# Side-chain choices in a nanobody against a Bacillus restriction endonuclease

The target is a restriction endonuclease from Bacillus.

Target sequence: MEQKIICFSACSSEAYKNFQESVEQPVSVNQLGKNIKVAIQEVDSSLDSVSIWAMRYSPKNQKLWEKIDEGDIALFYGNRKFISYGKIIKTLMCEQTAKNIFGDTIYKLLIIMEKNKAVDQKRDKLWNTFKYSEIARIQGMMIPNIKVQNELLQLHNNNISSLLNDLLEIKDNVG

Starting nanobody, numbered sequentially like the target: EVQLVESGGGLVQAGGSLRLSCVASGITISEHGMAWYRQPPGNERDWVATILTSLTRYADSVKGRFTVSRDNAKNTLYLQMNSLEPEDTATYYCWDLTNDIWGQGTLVTVSS

Co-folded model of the target and the binder:
């Protein structure tokens, strides 16, 4: 499966609060409902916490959400910059979890990630890379130009971590 | 076996306060996700609040008036309800969302 970068908007005050509470702050797997917990453990039983995002339900959003594959990279935009990324490990539709974590069943298009890492990257770096105009905006979910992503992956020997390090200017020491 | 027993319901005048308790046995309450739901007469169960270690979330209709909390030493979940309104009249249920186990409920009646 080809990994891809997917951008999510956390720009509204409500979206940014949701981002802070369940993406930036990881959620304990053992405190999630049984169906979600089992789904996470089937992918990786060693995870004790996850980042959780959600899209509002609509037929259009469901079609976008269905394009997400396990292993894709979620990249969050908020506070006028890219602020967080993480590997998507599971997507599932769950009204009960939507209500309990996000306060409304409309948020039932769930996106579960490994604990996200903080980043600080300007929008125009990514817009220039993916050949978008300066007026382009992320409206909910956006998959940047997949042909450009595939070309960049090839230049990075199909290593998405190498591409992310370059795109996001990550300078972590190996811990 | 896991059991959740709610208490503290009763009749209260509008504007008043009430604290509900949910005593858990068979689980350590701090290790589970817990929630409060309510069922108004003749209606479906409605979500009220969720408490996880890292997150507390409230329904819009109760924000600022209700507070969920835990006392780990007593293995008890609380719901503090302030500024009660007649529309808060319902049977209130404690839910262990991790095990999908419900309590039997406690009735709250708010009079005008």
């Amino acid at each position: 499966m080809e990994q891809k970068i997917i951008c999510f908007s956390a720009c509204s005050s409500e979206a940014y609060k949701n981002f802070q509470e369940s993406v930036e702050q990881p959620v304990s797997v053992n405190q999630l409902g049984k169906n979600i917990k089992v789904a996470i453990q089937e992918v990786d039983s060693s995870l004790d916490s996850v980042s959780i995002w959600a899209m509002r339900y609509s037929p259009k959003n469901q079609k976008l959400w269905e394009k997400i594959d396990e292993g894709d990279i979620a990249l969050f935009y908020g506070n006028r910059k890219f602020i967080s990324y993480g590997k998507i490990i599971k997507t599932l539709m769950c009204e009960q979890t939507a209500k309990n974590i996000f306060g409304d069943t409309i948020y039932k298009l769930l996106i579960i990630m490994e604990k996200n890492k903080a980043v600080d990257q300007k929008r125009d770096k990514l817009w220039n890379t993916f050949k978008y105009s300066e007026i382009a905006r992320i409206q909910g979910m956006m998959i940047p130009n997949i042909k450009v992503q595939n070309e960049l992956l090839q230049l990075h020997n199909n290593n998405i971590s190498s591409l992310l390090n370059d795109l996001l200017e990550i300078k972590d020491n190996v811990g | 076996e896991v059991q959740l027993v709610e208490s503290g319901g009763g009749l209260v005048q509008a504007g008043g306060s009430l604290r509900l308790s949910c005593v858990a046995s068979g689980i350590t309450i701090s290790e589970h996700g817990m929630a409060w739901y309510r069922q108004p007469p003749g209606n479906e169960r409605d979500w009220v609040a969720t408490i996880l270690t890292s997150l507390t979330r409230y329904a819009d209709s109760v924000k600022g008036r209700f507070t969920v909390s835990r006392d780990n030493a007593k293995n008890t979940l609380y719901l503090q309800m302030n500024s009660l309104e007649p529309e808060d009249t319902a049977t209130y249920y404690c839910w262990d969302l991790t095990n999908d186990i419900w309590g039997q409920g406690t009735l709250v009646t708010v009079s005008s």

All structures here are computer models, and every effect on binding is predicted from them rather than measured.

## 1. T50S

The substitution T50S, in CDR2, gives a better predicted binder than the starting design. Binder Thr50 lies against target Asn100 and hydrogen-bonds to its backbone. Serine, smaller by a methyl group, stays against Asn100 and bonds to its side chain instead. Contacts shift elsewhere too, including a new backbone hydrogen bond from binder Glu31 to target Gln31, so the benefit may be partly indirect. This candidate becomes the running best.

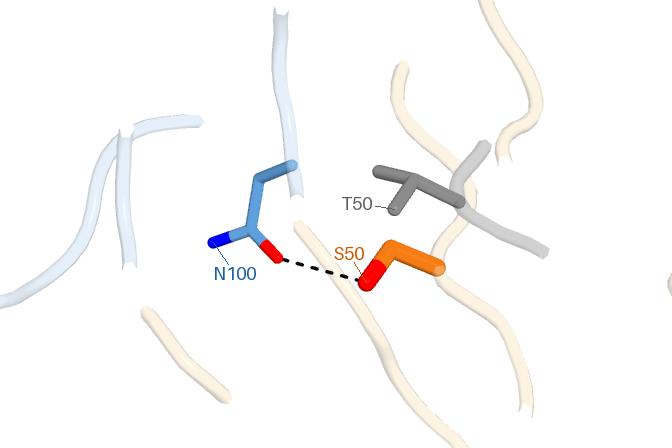
T50S beside target Asn100, with the old side chain in gray, the new one in orange and target residues in blue. Here and below, any dashes link polar atoms that lie close in one sampled model; some don't hold up in repeat predictions, and the text doesn't count them.

## 2. E31S and S54L

With E31S and S54L, the candidate is neither a better nor a poorer predicted binder. Binder residue 31, in CDR1, bonds to target Gln31 through its backbone, which serine does just as glutamate did. Leu54 rests against target Gln25, which Ser54 only grazed, but the pair brings no net benefit. Neither substitution is kept.

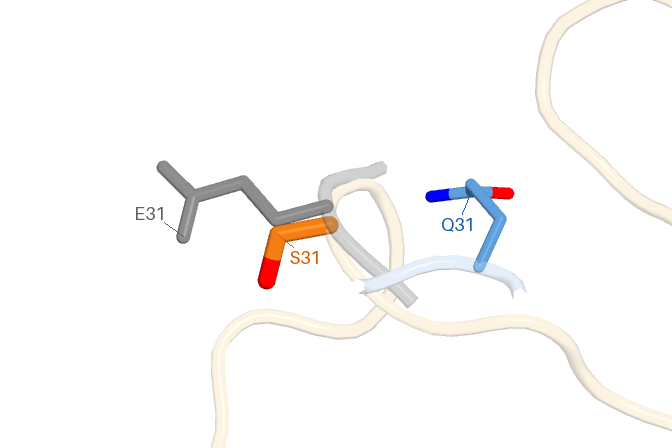
E31S beside target Gln31.

## 3. L55H and R57S

Combining L55H and R57S in CDR2 makes a far poorer predicted binder. In the running best, Leu55 lies against target Glu21 and Ile101. Binder Arg57 forms a salt bridge with Glu21, bonds to the Ile101 backbone and covers Ile101 through Gly103. The candidate cannot be placed reliably on the target, so its contacts are unknown. Making one side chain more polar while shortening the other may leave this patch poorly covered.

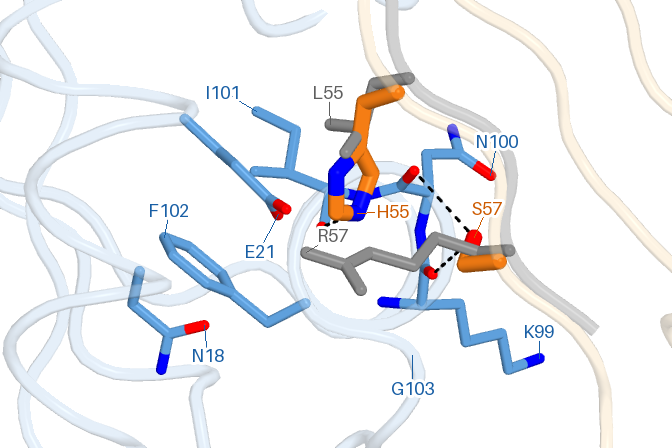
L55H and R57S near target Glu21, Ile101 and Phe102.

## 4. S50W

S50W alone yields a far poorer predicted binder. Binder Ser50 fits closely against target Asn100 and hydrogen-bonds to it, whereas the tryptophan version has no dependable modelled position. A large indole ring probably cannot fit where serine and threonine do. Ser50 stays.

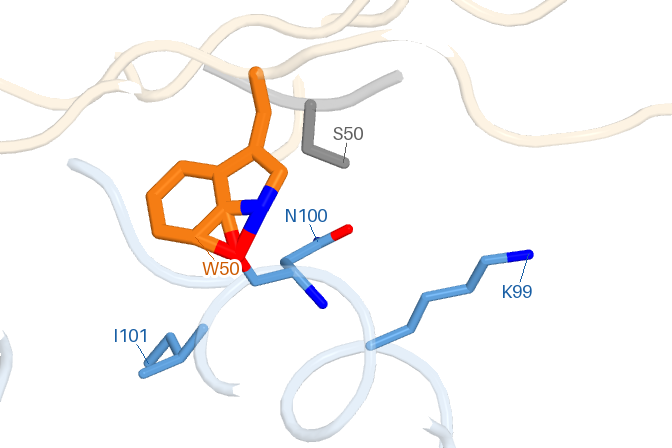
S50W near target Lys99, Asn100 and Ile101.

## 5. D100E

The candidate carrying D100E, in CDR3, is a poorer predicted binder. Binder Asp100 sits against target Lys34, while the longer glutamate only brushes Lys34 and Asn35. Backbone hydrogen bonds from binder Leu97 to target Lys34 and from binder Glu31 to target Gln31 also disappear, though some contacts form elsewhere. The charge is unchanged, so side-chain length is the likely problem. Asp100 is retained.

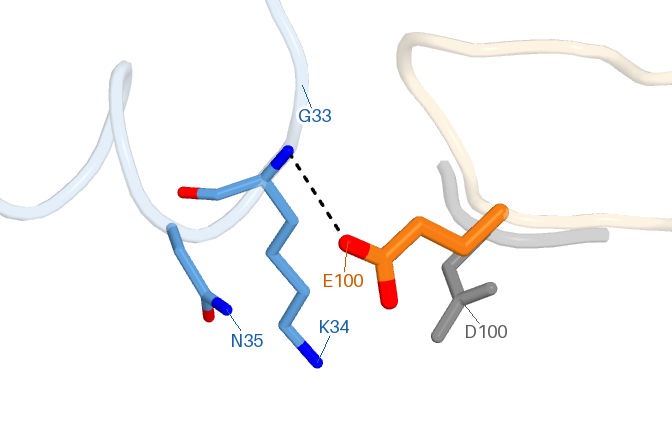
D100E near target Gly33, Lys34 and Asn35.

## 6. R57F

A far poorer predicted binder results from R57F, and it is dropped. Phenylalanine can reproduce neither the arginine's salt bridge with target Glu21 nor its hydrogen bond to the backbone of target Ile101. No trustworthy complex emerges to show which loss matters, or whether the rigid ring simply fits badly.

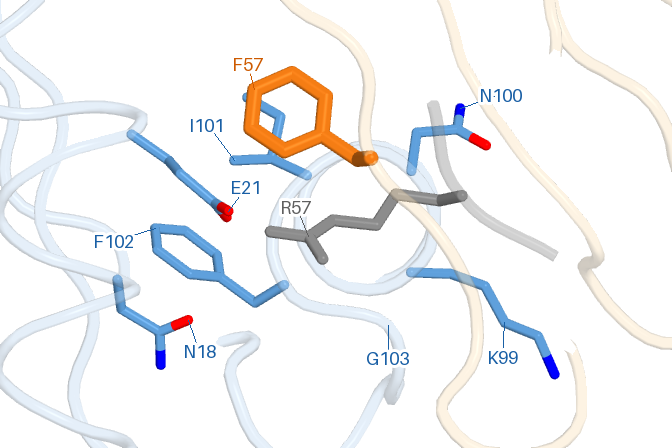
R57F near target Glu21, Ile101 and Phe102.

## 7. G33A and L52G

Together, G33A and L52G make a far poorer predicted binder, with no reliable placement. Binder Gly33 lightly touches target Asn30 and Gln31, and binder Leu52 leans on Gln31. The pair adds a methyl group where space may be tight and removes a nonpolar side chain that covers the target. Either could be responsible.

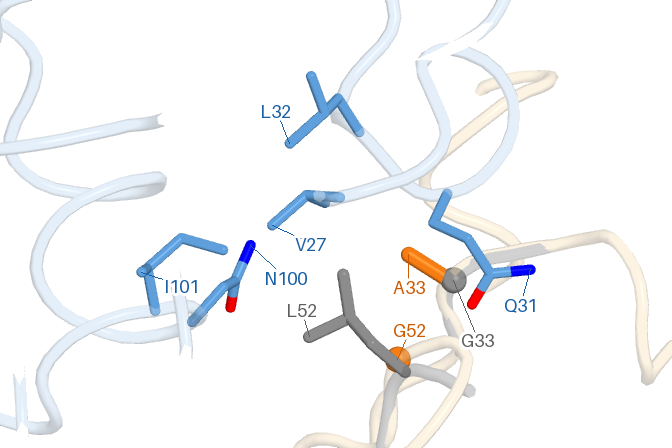
G33A and L52G, laid onto the earlier design's pose, near target Val27, Gln31 and Leu32.

## 8. H32T, L55F and R57N

The candidate with H32T, L55F and R57N is a far poorer predicted binder. Binder His32 has only slight contact with target Asn30 and Gln31, while Leu55 and Arg57 both engage target Glu21 and Ile101. Asparagine gives up the salt bridge and phenylalanine adds bulk nearby, but the modelled complex is too uncertain to identify a cause. The running best still carries only T50S.

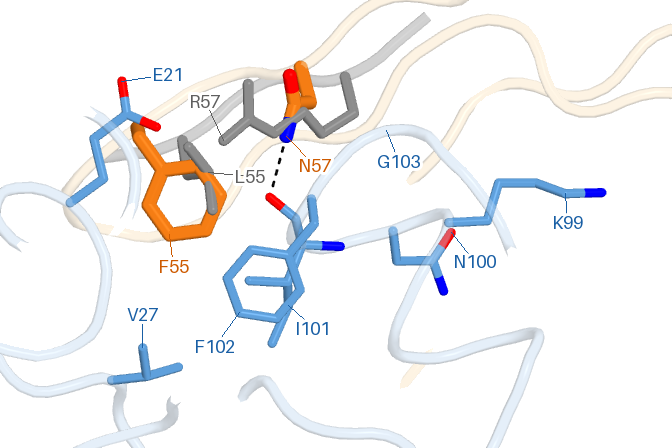
L55F and R57N near target Glu21, Ile101 and Phe102.

## 9. L97W

L97W, in CDR3, produces a better predicted binder. Binder Leu97 touches target Asn100 and forms a backbone hydrogen bond with target Lys34. Tryptophan gives up that bond but spreads across target Leu32 and Gly33 in a loop, and Gln96, Thr97, Asn100 and Ile101 in a helix. Its broad ring seems to fill a space that leucine only partly occupies. Binder Gly33 also gains a backbone-to-backbone bond with target Gln31. Trp97 joins the running best.

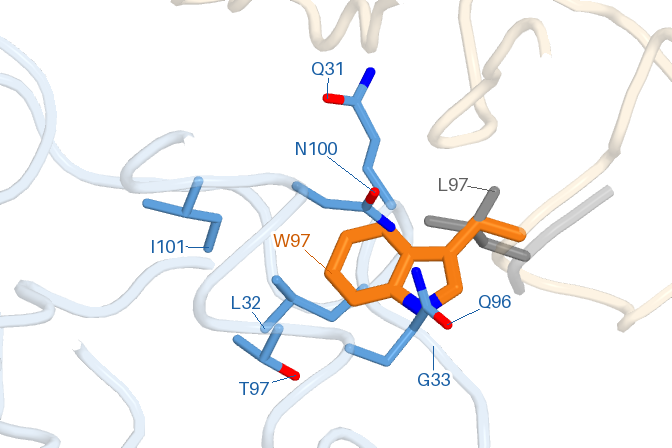
L97W among target Leu32, Gly33, Gln96, Thr97, Asn100 and Ile101.

## 10. S54G and R57N

Pairing S54G with R57N gives a better predicted binder, and both are carried forward. Gly54 loses the serine's contact with target Gln25. Asn57 gives up the links to target Asn18 and Glu21, but hydrogen-bonds to the backbones of target Asn100 and Ile101 and still touches Phe102 and Gly103.

The salt bridge is therefore dispensable in this setting. The neutral amide also removes a positive charge near target Lys17, which may help, and glycine may let CDR2 bend more easily. Their contributions cannot be separated.

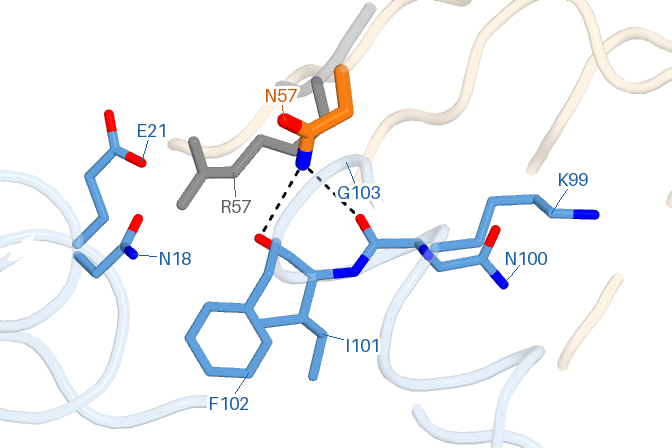
R57N near target Glu21, Asn100, Ile101 and Phe102.

## 11. S30F, G33S and W95Y

Introducing S30F, G33S and W95Y leaves a far poorer predicted binder that finds no convincing position on the target. In the running best, binder Ser30 and Gly33 bond to target Gln31 through their backbones, and Trp95 lies against target Gln96. Larger side chains could crowd those bonds, and tyrosine offers a smaller ring, but no single substitution can be blamed.

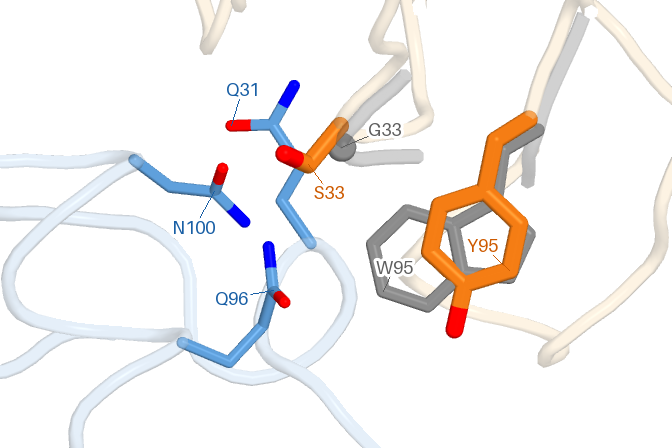
G33S and W95Y near target Gln31, Gln96 and Asn100.

## 12. H32T, S50T and L55F

With H32T, S50T and L55F, the design is a better predicted binder and becomes the running best. Binder Thr32, like histidine, only skims target Gln31. Thr50 restores the bond to the backbone of target Asn100. Phe55 reaches target Glu21 as well as Ile101, where leucine had been touching only Ile101. Elsewhere, binder Tyr37 bonds to Asn100, binder Asp46 forms a salt bridge with target Lys99, and binder Leu52 meets target Val27. Asn57 and Trp97 lose some contact.

Thr32, Phe55 and Asn57 fared badly together in candidate 8. They now accompany Thr50, Gly54 and Trp97, so their value evidently depends on the surrounding residues.

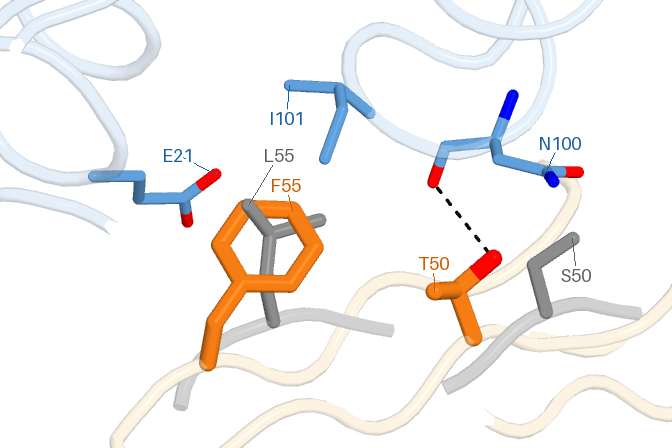
S50T and L55F near target Glu21, Asn100 and Ile101.

## 13. T98L

T98L, in CDR3, makes a far poorer predicted binder. Binder Thr98 hydrogen-bonds to the backbone of target Gln31. Leucine has no hydroxyl and makes only glancing contacts around target Asn30 to Lys37. The bond from binder Gly33 to Gln31 goes too, as does the contact between binder Leu52 and target Val27. The threonine, which stays, probably steadies this whole region.

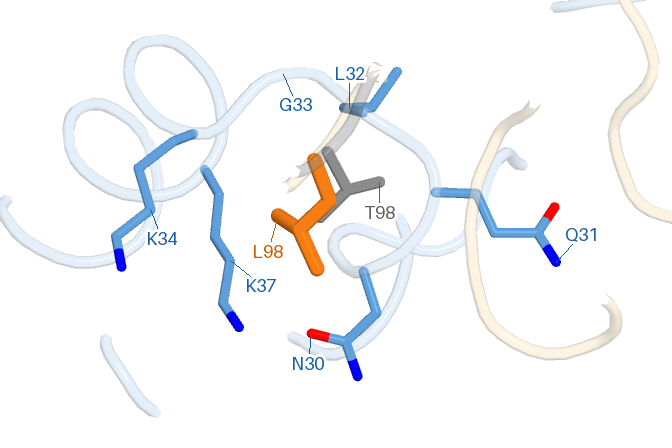
T98L near target Asn30, Gln31, Leu32 and Lys34.

## 14. G33F, T53I and F55Y

The combination of G33F, T53I and F55Y is a far poorer predicted binder, with no credible modelled complex. Binder Gly33 and Thr53 both hydrogen-bond to target Gln31. Phenylalanine may crowd that site, and isoleucine lacks the threonine's hydroxyl. Tyrosine, meanwhile, adds a polar group to the ring beside target Glu21 and Ile101. Any of these could contribute.

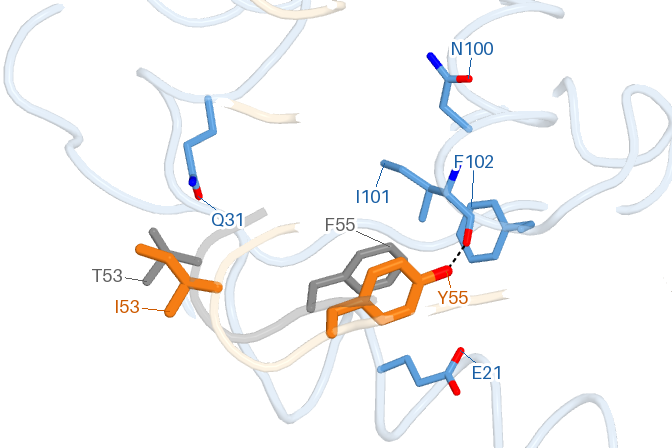
T53I and F55Y near target Glu21, Gln31 and Ile101.

## 15. T32H, L52M and F55R

A far poorer predicted binder comes from T32H, L52M and F55R. Binder residue 32 remains marginal beside target Gln31. Met52 keeps its contact with Gln31 but trades target Val27 for Ile101. Arg55 still lies against target Glu21 and Ile101 and bonds to their backbones, without forming a salt bridge. Binder Tyr37 loses its bond to target Asn100, and binder Asp46 its salt bridge with target Lys99. The new hydrogen bonds apparently do not make up for these losses.

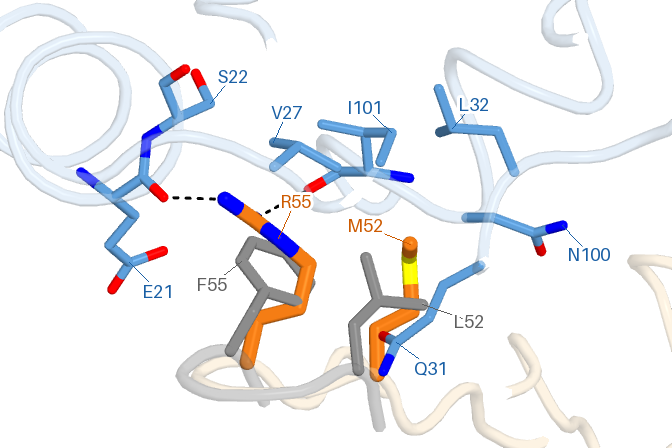
L52M and F55R near target Glu21, Val27, Gln31 and Ile101.

## 16. W97F

W97F turns the running best into a far poorer predicted binder. Phenylalanine keeps the contacts with target Leu32 and Asn100 but no longer reaches target Gly33, Thr97 or Ile101. Binder Leu52 also loses target Val27. As with leucine, the smaller side chain seems unable to span the site, so an aromatic ring alone is not enough.

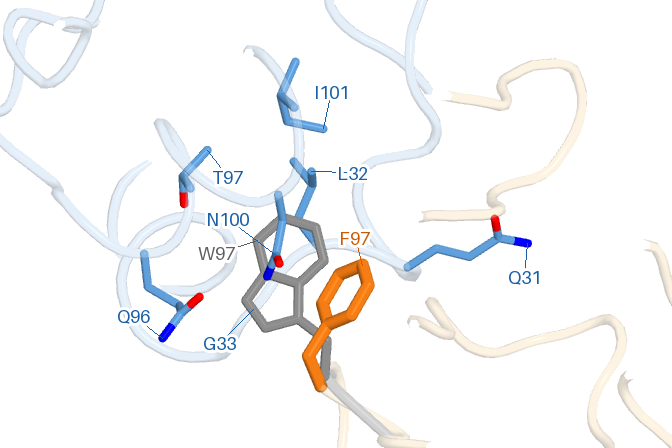
W97F among target Leu32, Gly33, Thr97, Asn100 and Ile101.

## What this target wants from a binder

The best design overall is candidate 12, a far better predicted binder than the start, with a confidently modelled interface. It carries H32T, S54G, L55F, R57N and L97W, and position 50 is back to threonine.

Final sequence: EVQLVESGGGLVQAGGSLRLSCVASGITISETGMAWYRQPPGNERDWVATILTGFTNYADSVKGRFTVSRDNAKNTLYLQMNSLEPEDTATYYCWDWTNDIWGQGTLVTVSS

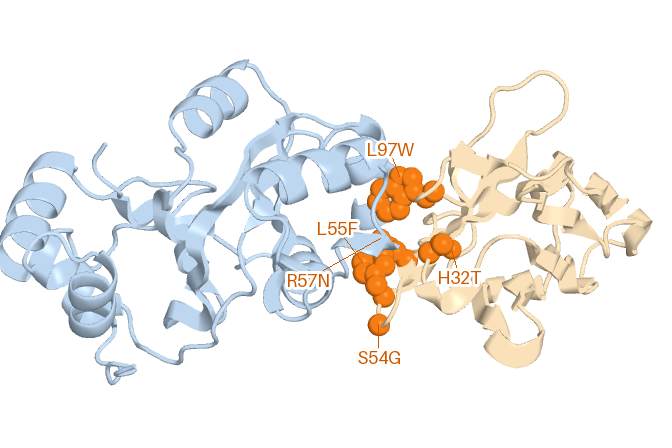
The final complex, with the target in pale blue, the binder in pale orange and side chains that differ from the start as orange spheres.

The predictions favor a binder that grips both the region around target Gln31 and the helix from Gln96 to Phe102. Tryptophan at binder position 97 bridges the two and outperforms leucine and phenylalanine.

Around Gln31, they favor hydrogen bonds from binder Thr53, Thr98 and the backbones of Ser30 and Gly33, with Leu52 alongside. Against the helix, they favor a small hydroxyl side chain at binder position 50. A nonpolar residue at 55 and a hydrogen-bonding one at 57 also suit it, with phenylalanine and asparagine working in the final context. Binder Tyr37, Asp46, Trp47 and Trp95 complete this face, although none was changed alone.

The substitutions to avoid, by these predictions, are tryptophan at binder position 50, phenylalanine at 57, smaller side chains at 97, leucine at 98 and glutamate at 100. Every candidate that replaced binder Gly33 or Leu52 also fared badly, but always alongside other substitutions, so keeping those two is a precaution.